Nanobody design against UPF0102 protein HMPREF3121_04605

The target is UPF0102 protein HMPREF3121_04605, from Actinomycetes.

Target sequence: MTRAGRKKQAERRRLGAAGETAAVGFLKGRGLTLIGTNVRVGRDELDAVFLDGDAVVVVEVKTRSTAMMGDGLAAVTGRKMRSLRRGVARWLRETGRDCDHVRFDVVDVRPAGGELTLEWFRGVA

Starting nanobody: QVQLVESGGGLVQPGGSLRLSCAASGFTFSDYEMTWVRQAPGKGPEWIATIKANGNTYYADSTKGRFTISRDNAKNTLYLQMTSLKPEDTALYYCARIDVSPNGQIATLYRGPGTQVTVSS

Backbone model:
Amino acid sequence: MTRAGRKKQAERRRLGAAGETAAVGFLKGRGLTLIGTNVRVGRDELDAVFLDGDAVVVVEVKTRSTAMMGDGLAAVTGRKMRSLRRGVARWLRETGRDCDHVRFDVVDVRPAGGELTLEWFRGVA
Amino acid sequence: QVQLVESGGGLVQPGGSLRLSCAASGFTFSDYEMTWVRQAPGKGPEWIATIKANGNTYYADSTKGRFTISRDNAKNTLYLQMTSLKPEDTALYYCARIDVSPNGQIATLYRGPGTQVTVSS
């Protein structure tokens, strides 16, 4: 891996970690109760799991460094969605949690200048 | 006209304490959710704490109960009490107001210029 490639990878990891932290703080402020972050269930990983009333909410966090918004908002791939559904199903069995339904949300995080903009897409699936 | 001005930063030894203040003007302070965010050199912003208009508070795991957010609505002032400070707490600390769109889908955080906290022996 080149020096330029290592710098880009480090920047993406830093931006991703900041985005996840911001998304968690934002959703807690919206009244959601955090259950866990980076939850590993078998081979699947859930970025964040919350309670919103009686619903279990699996949140995928996407962090972008560009001003181009819109096209990645609902773009959770079929493969990723299958992973999230499998992961939460296993998580519910392992924790014994009874829930009325599961909801999948996306939070898109965009740092821009001195501002931080988050876009919350509820119920993408 | 929204203005947020942080103060109270400085140089402190490991294990020390600081209290940050954020003076708010140009909006009805008591109506808004407020946050503290920090940014260390070479890192992205890190959410530290949130306090809602009703007084409920939320914290990032990174502060492990060492930091306390509070507000004084009569003085239009937000506070961050920091204790047991460590070198990794060195950062520029910002307060922010959170604006949520009417449909709840978009939020923007408006920050002040920040106050520097440096933890070093």

All structures and binding outcomes here are predictions from a modeled interface, not measurements.

The first design is E33D/Q105V/T108H (numbering is sequential along each chain). In CDR1, E33 forms a salt bridge with target R30. In CDR3, Q105 makes a backbone hydrogen bond with target W120, and T108 rests against target E115. The calculation disfavors the combination relative to the start and finds no reliable pose. The shorter aspartate may struggle to reach target R30, but the three effects cannot be separated.

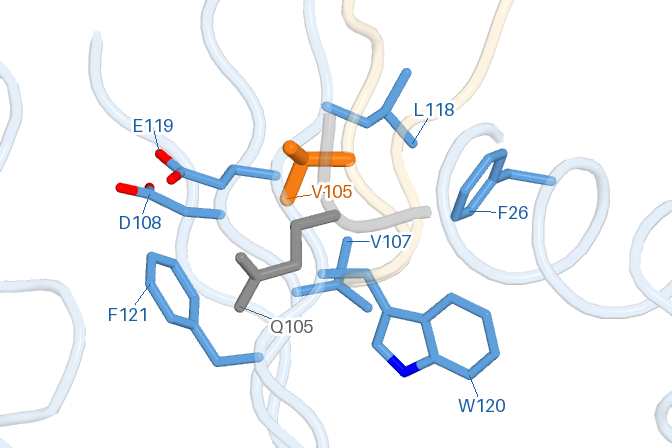
Q105V overlaid on the earlier pose near target L118, E119 and W120, with the old side chain gray, the new one orange and target residues blue. Only one of the repeated predictions is pictured each time, with dashes for its possible hydrogen bonds; only those that persist from model to model count as bonds in the text.

Q105Y alone changes the residue whose backbone pairs with target W120. This design is favored by the calculation and becomes the running best. Y105 keeps the backbone bond and adds packing against target W120 and R122, probably because its ring offers a broad surface to the indole and the flat guanidinium group.

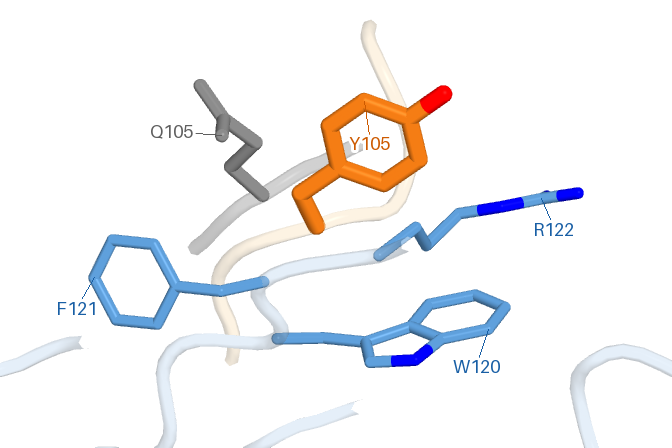
Q105Y with target W120, F121 and R122.

T108I replaces the threonine lying against target E115. The calculation strongly disfavors it, and no dependable binding pose emerges. Isoleucine keeps the branched shape but trades a hydroxyl for hydrocarbon bulk, which may suit an acidic neighbor poorly.

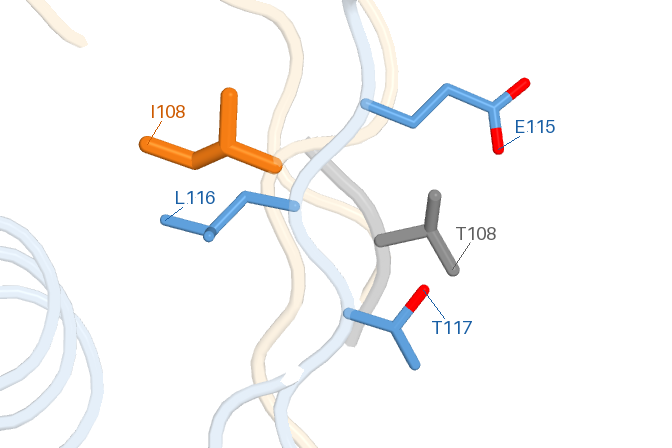
T108I overlaid on the earlier pose near target E115, L116 and T117.

L109I alters a CDR3 residue that pairs backbone to backbone with target L116. Against the running best, it is strongly disfavored, and the nanobody's placement becomes uncertain. Moving the branch closer to the backbone might disturb the pairing in this setting, though the contacts do not explain so large an effect.

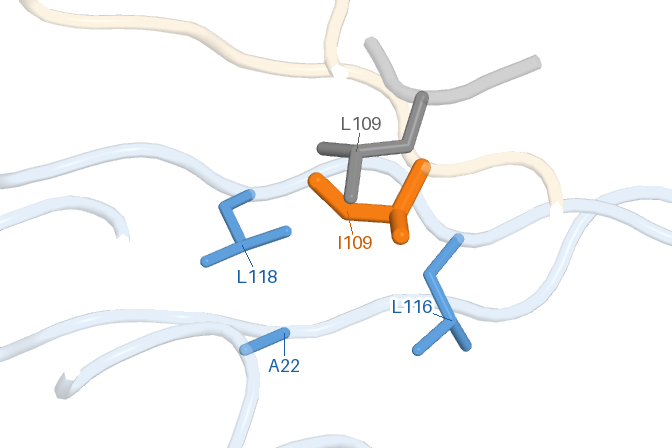
L109I with target A22, L116 and L118.

G104N adds a side chain to a CDR3 glycine that only grazes target F26, R30 and W120. The calculation is essentially indifferent, so the edit is not kept. N104 lies against target R30, but this neutral contact apparently adds little.

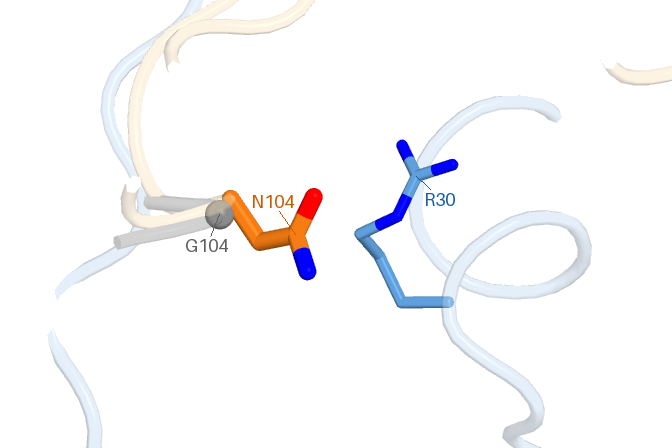
G104N with target R30.

V100M lengthens a CDR3 residue nestled against target F26 and R30. The design is heavily disfavored and has no convincing pose. A long, flexible methionine may not fit where the compact valine meets the target helix.

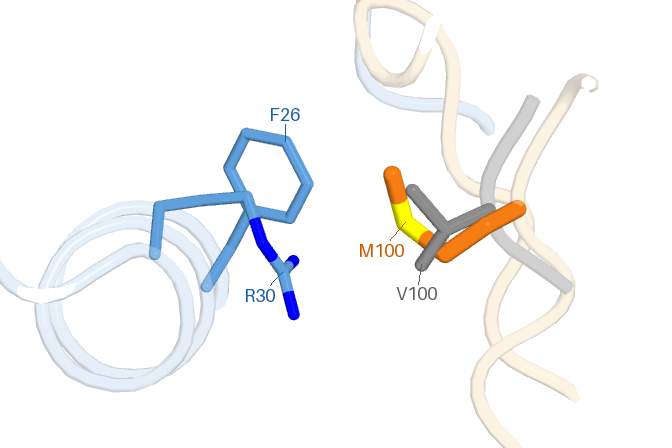
V100M with target F26 and R30.

V100I/T108I places isoleucine at both the contact with target F26 and R30 and the contact with target E115. The calculation strongly disfavors the pair and cannot place the nanobody reliably. T108I does this on its own, so little can be concluded about V100I.

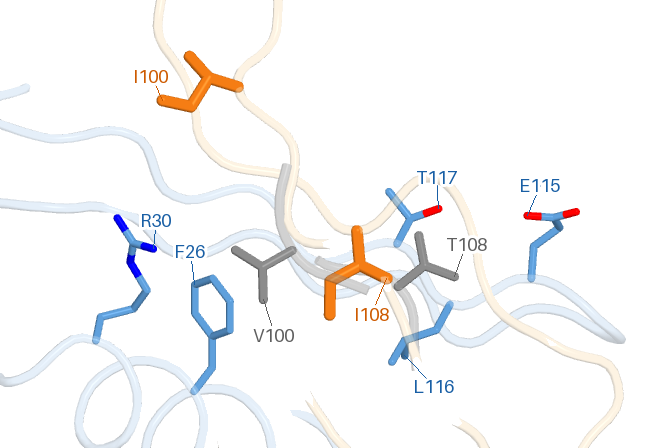
V100I/T108I with target F26, R30 and E115.

E33Q/Y105W/Y110R neutralizes the partner of target R30, enlarges the ring on target W120 and R122, and replaces a CDR3 tyrosine touching target E115. This design is strongly disfavored, leaving the Q105Y design as the running best. No trustworthy pose is found. Losing the salt bridge is a plausible cause, although this comparison isolates none of the edits.

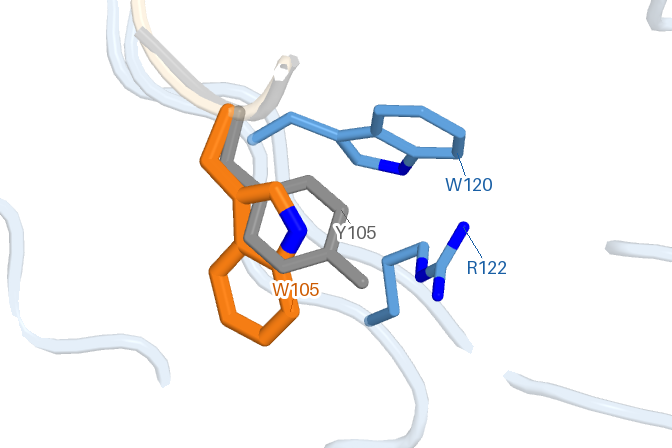
Y105W with target W120 and R122.

Y110R by itself replaces the tyrosine against target E115. The calculation favors it, and it joins Q105Y in the running best. R110 still packs against that glutamate. No salt bridge appears, but a positive charge near an acidic side chain may account for the gain.

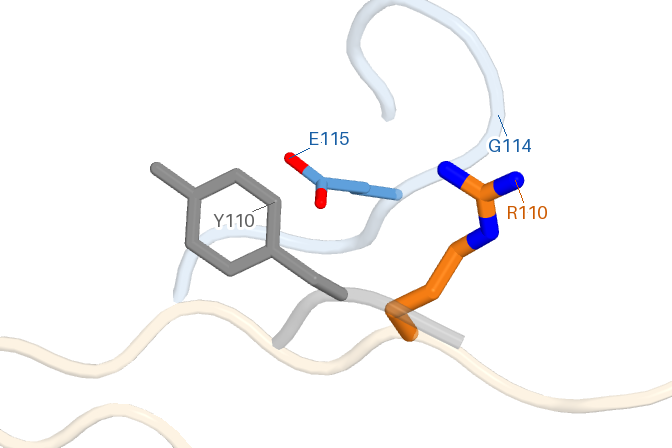
Y110R with target G114 and E115.

L109K changes a leucine that now touches target A22 as well as pairing with the target L116 backbone. It is disfavored by a wide margin, with no settled pose. Lysine may pack less well than leucine beside these nonpolar residues, and its compact charge may be hard to accommodate.

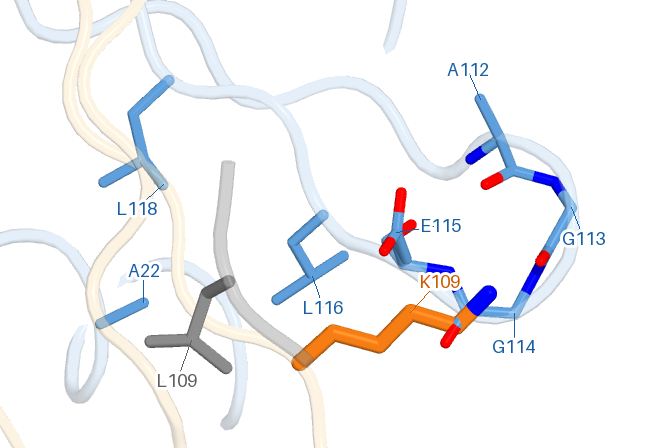
L109K overlaid on the earlier pose near target A22, L116 and L118.

E33Q alone swaps the acid that bridges to target R30 for an amide. The calculation strongly disfavors the design, and the binding mode is no longer well defined. Since glutamine is nearly the same size as glutamate, the negative charge is probably what matters.

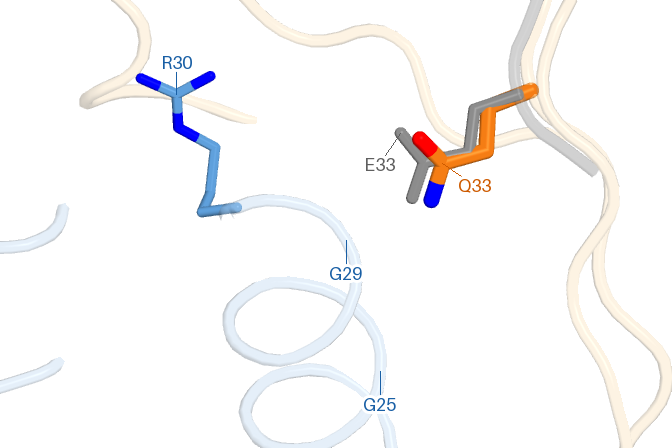
E33Q with target G25, G29 and R30.

G104T/A107F enlarges two small CDR3 residues. G104 skims target F26, R30 and W120, while A107 sits against target F26 and pairs with the target L118 backbone. The design is heavily disfavored and yields no reliable complex. Phenylalanine may be too large for the alanine's space, but the threonine could also contribute.

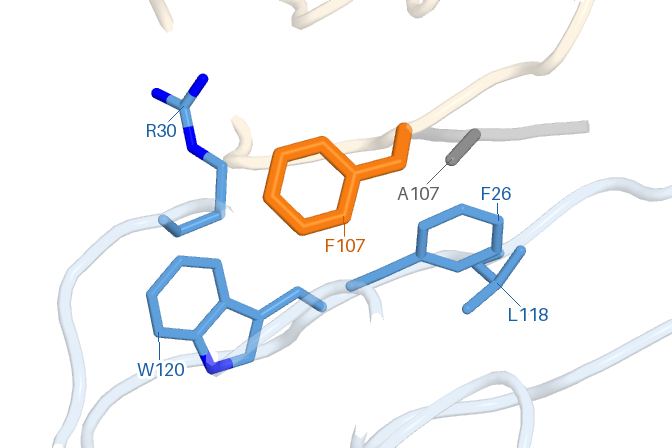
A107F with target F26, R30, L118 and W120.

Y105D puts an acid in place of the ring lying on target W120 and R122. It is disfavored by the calculation, so tyrosine stays. D105 retains the backbone bond and forms a salt bridge with target R122, but the ring's packing is gone. Elsewhere, binder Y58 gains contact with target G29, and binder V100 loses contact with target F26. The new charge pair seems to be worth less than the packing given up.

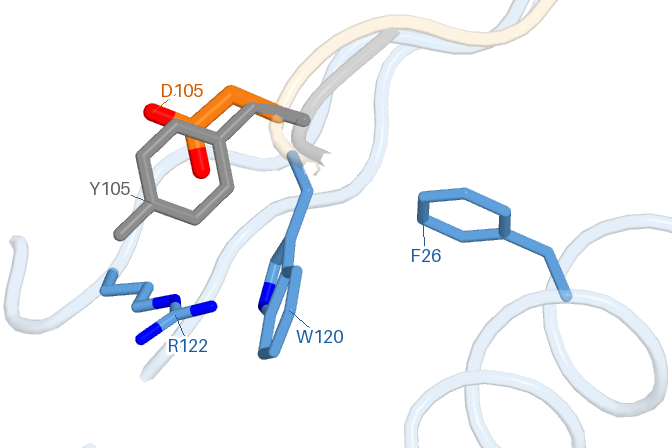
Y105D with target F26, W120 and R122.

N56D/G104E/L109I changes a CDR2 residue with no stable target contact, the glycine near target R30, and the leucine at target A22 and L116. The calculation favors this design, and all three edits enter the running best. D56 still has no steady partner, E104 packs against target R30 and forms a salt bridge with it, and I109 keeps the leucine's contacts while adding target L118. Binder Y58 also picks up target G29. The salt bridge is an appealing explanation, since neutral G104N changes little, but no design isolates it. L109I is strongly disfavored as a single edit to an earlier running best, so its effect appears to depend on the surrounding sequence.

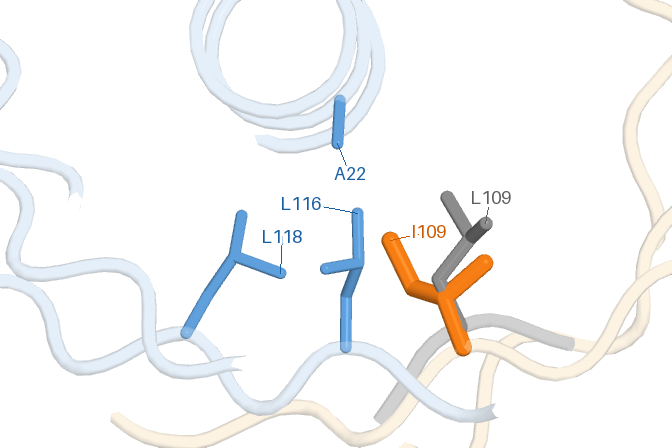
L109I with target A22, L116 and L118.

I106T/I109R makes two CDR3 residues more polar. I106 touches target E119, and I109 touches target A22 and L118 while pairing with target L116. The design is favored by the calculation, and both edits are carried forward. T106 keeps the contact with target E119. R109 holds the backbone bond and shifts its packing to target L116, and framework W47 of the binder gains a backbone hydrogen bond to target T21. Threonine may suit its acidic neighbor better, and arginine may carry its charge farther from the nonpolar patch than lysine can, but either edit could be responsible.

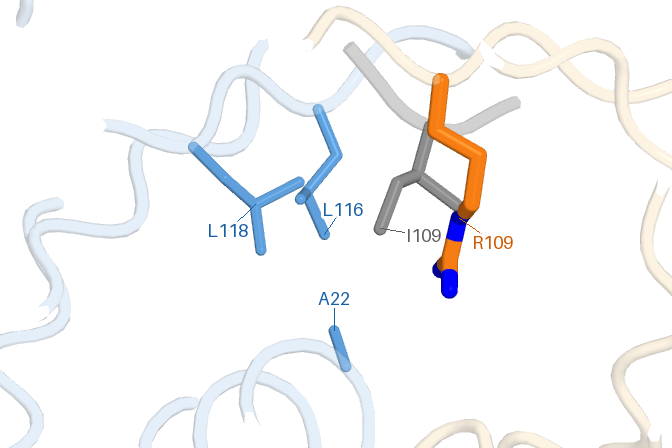
I109R with target A22, L116 and L118.

Y105A/R109K removes the tyrosine that packs against target W120 and R122, now also hydrogen bonding to the latter, and shortens the basic residue on target L116. The calculation strongly disfavors the pair, so neither edit is kept. There is no dependable pose. Either edit could be costly, given the earlier results for Y105D and L109K.

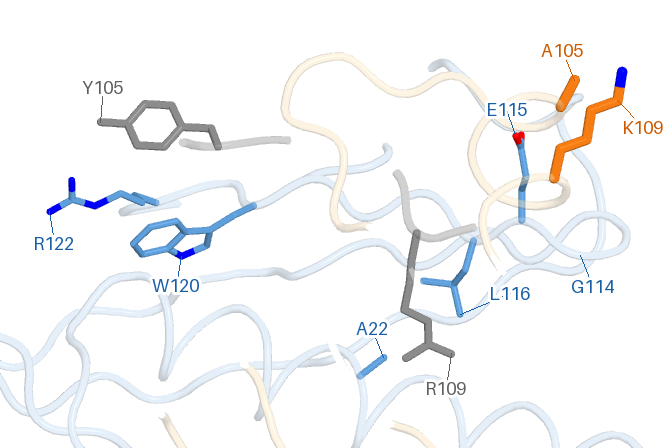
Y105A/R109K overlaid on the earlier pose near target L116, W120 and R122.

The best design overall carries N56D/G104E/Q105Y/I106T/L109R/Y110R. The calculation strongly favors it over the start and predicts its interface with confidence.

Final sequence: QVQLVESGGGLVQPGGSLRLSCAASGFTFSDYEMTWVRQAPGKGPEWIATIKANGDTYYADSTKGRFTISRDNAKNTLYLQMTSLKPEDTALYYCARIDVSPNEYTATRRRGPGTQVTVSS

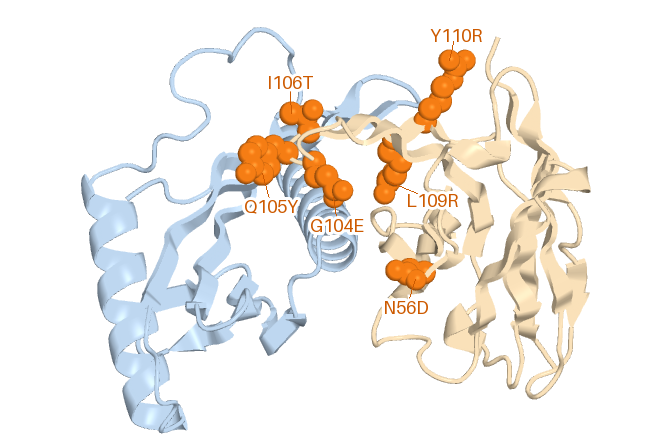
The whole final complex, with the target pale blue, the binder pale orange and side chains that differ from the start as orange spheres.

The predictions favor a binder that pairs its backbone with the target strand and supplies negative charge to R30 on the target helix. Binder residues 105, 107 and 109 bond to target W120, L118 and L116, and framework R111 extends the pairing to target G114. Binder E33 and E104 both bridge to target R30, with the clearest evidence for E33. Binder P45, W47, K52, Y58, Y59 and D61, none of them varied, contact the helix from target A18 to G29.

Along CDR3, the predictions favor tyrosine at 105 against target W120 and R122, and arginine at 110 near target E115. Threonine at 106 and arginine at 109 are supported as a pair, and edits at 109 need checking in context. Compact V100, A107 and T108 are best retained, though A107 is never varied alone. The calculation argues against neutralizing binder E33, removing the ring at 105, or placing methionine at 100, isoleucine at 108 or lysine at 109.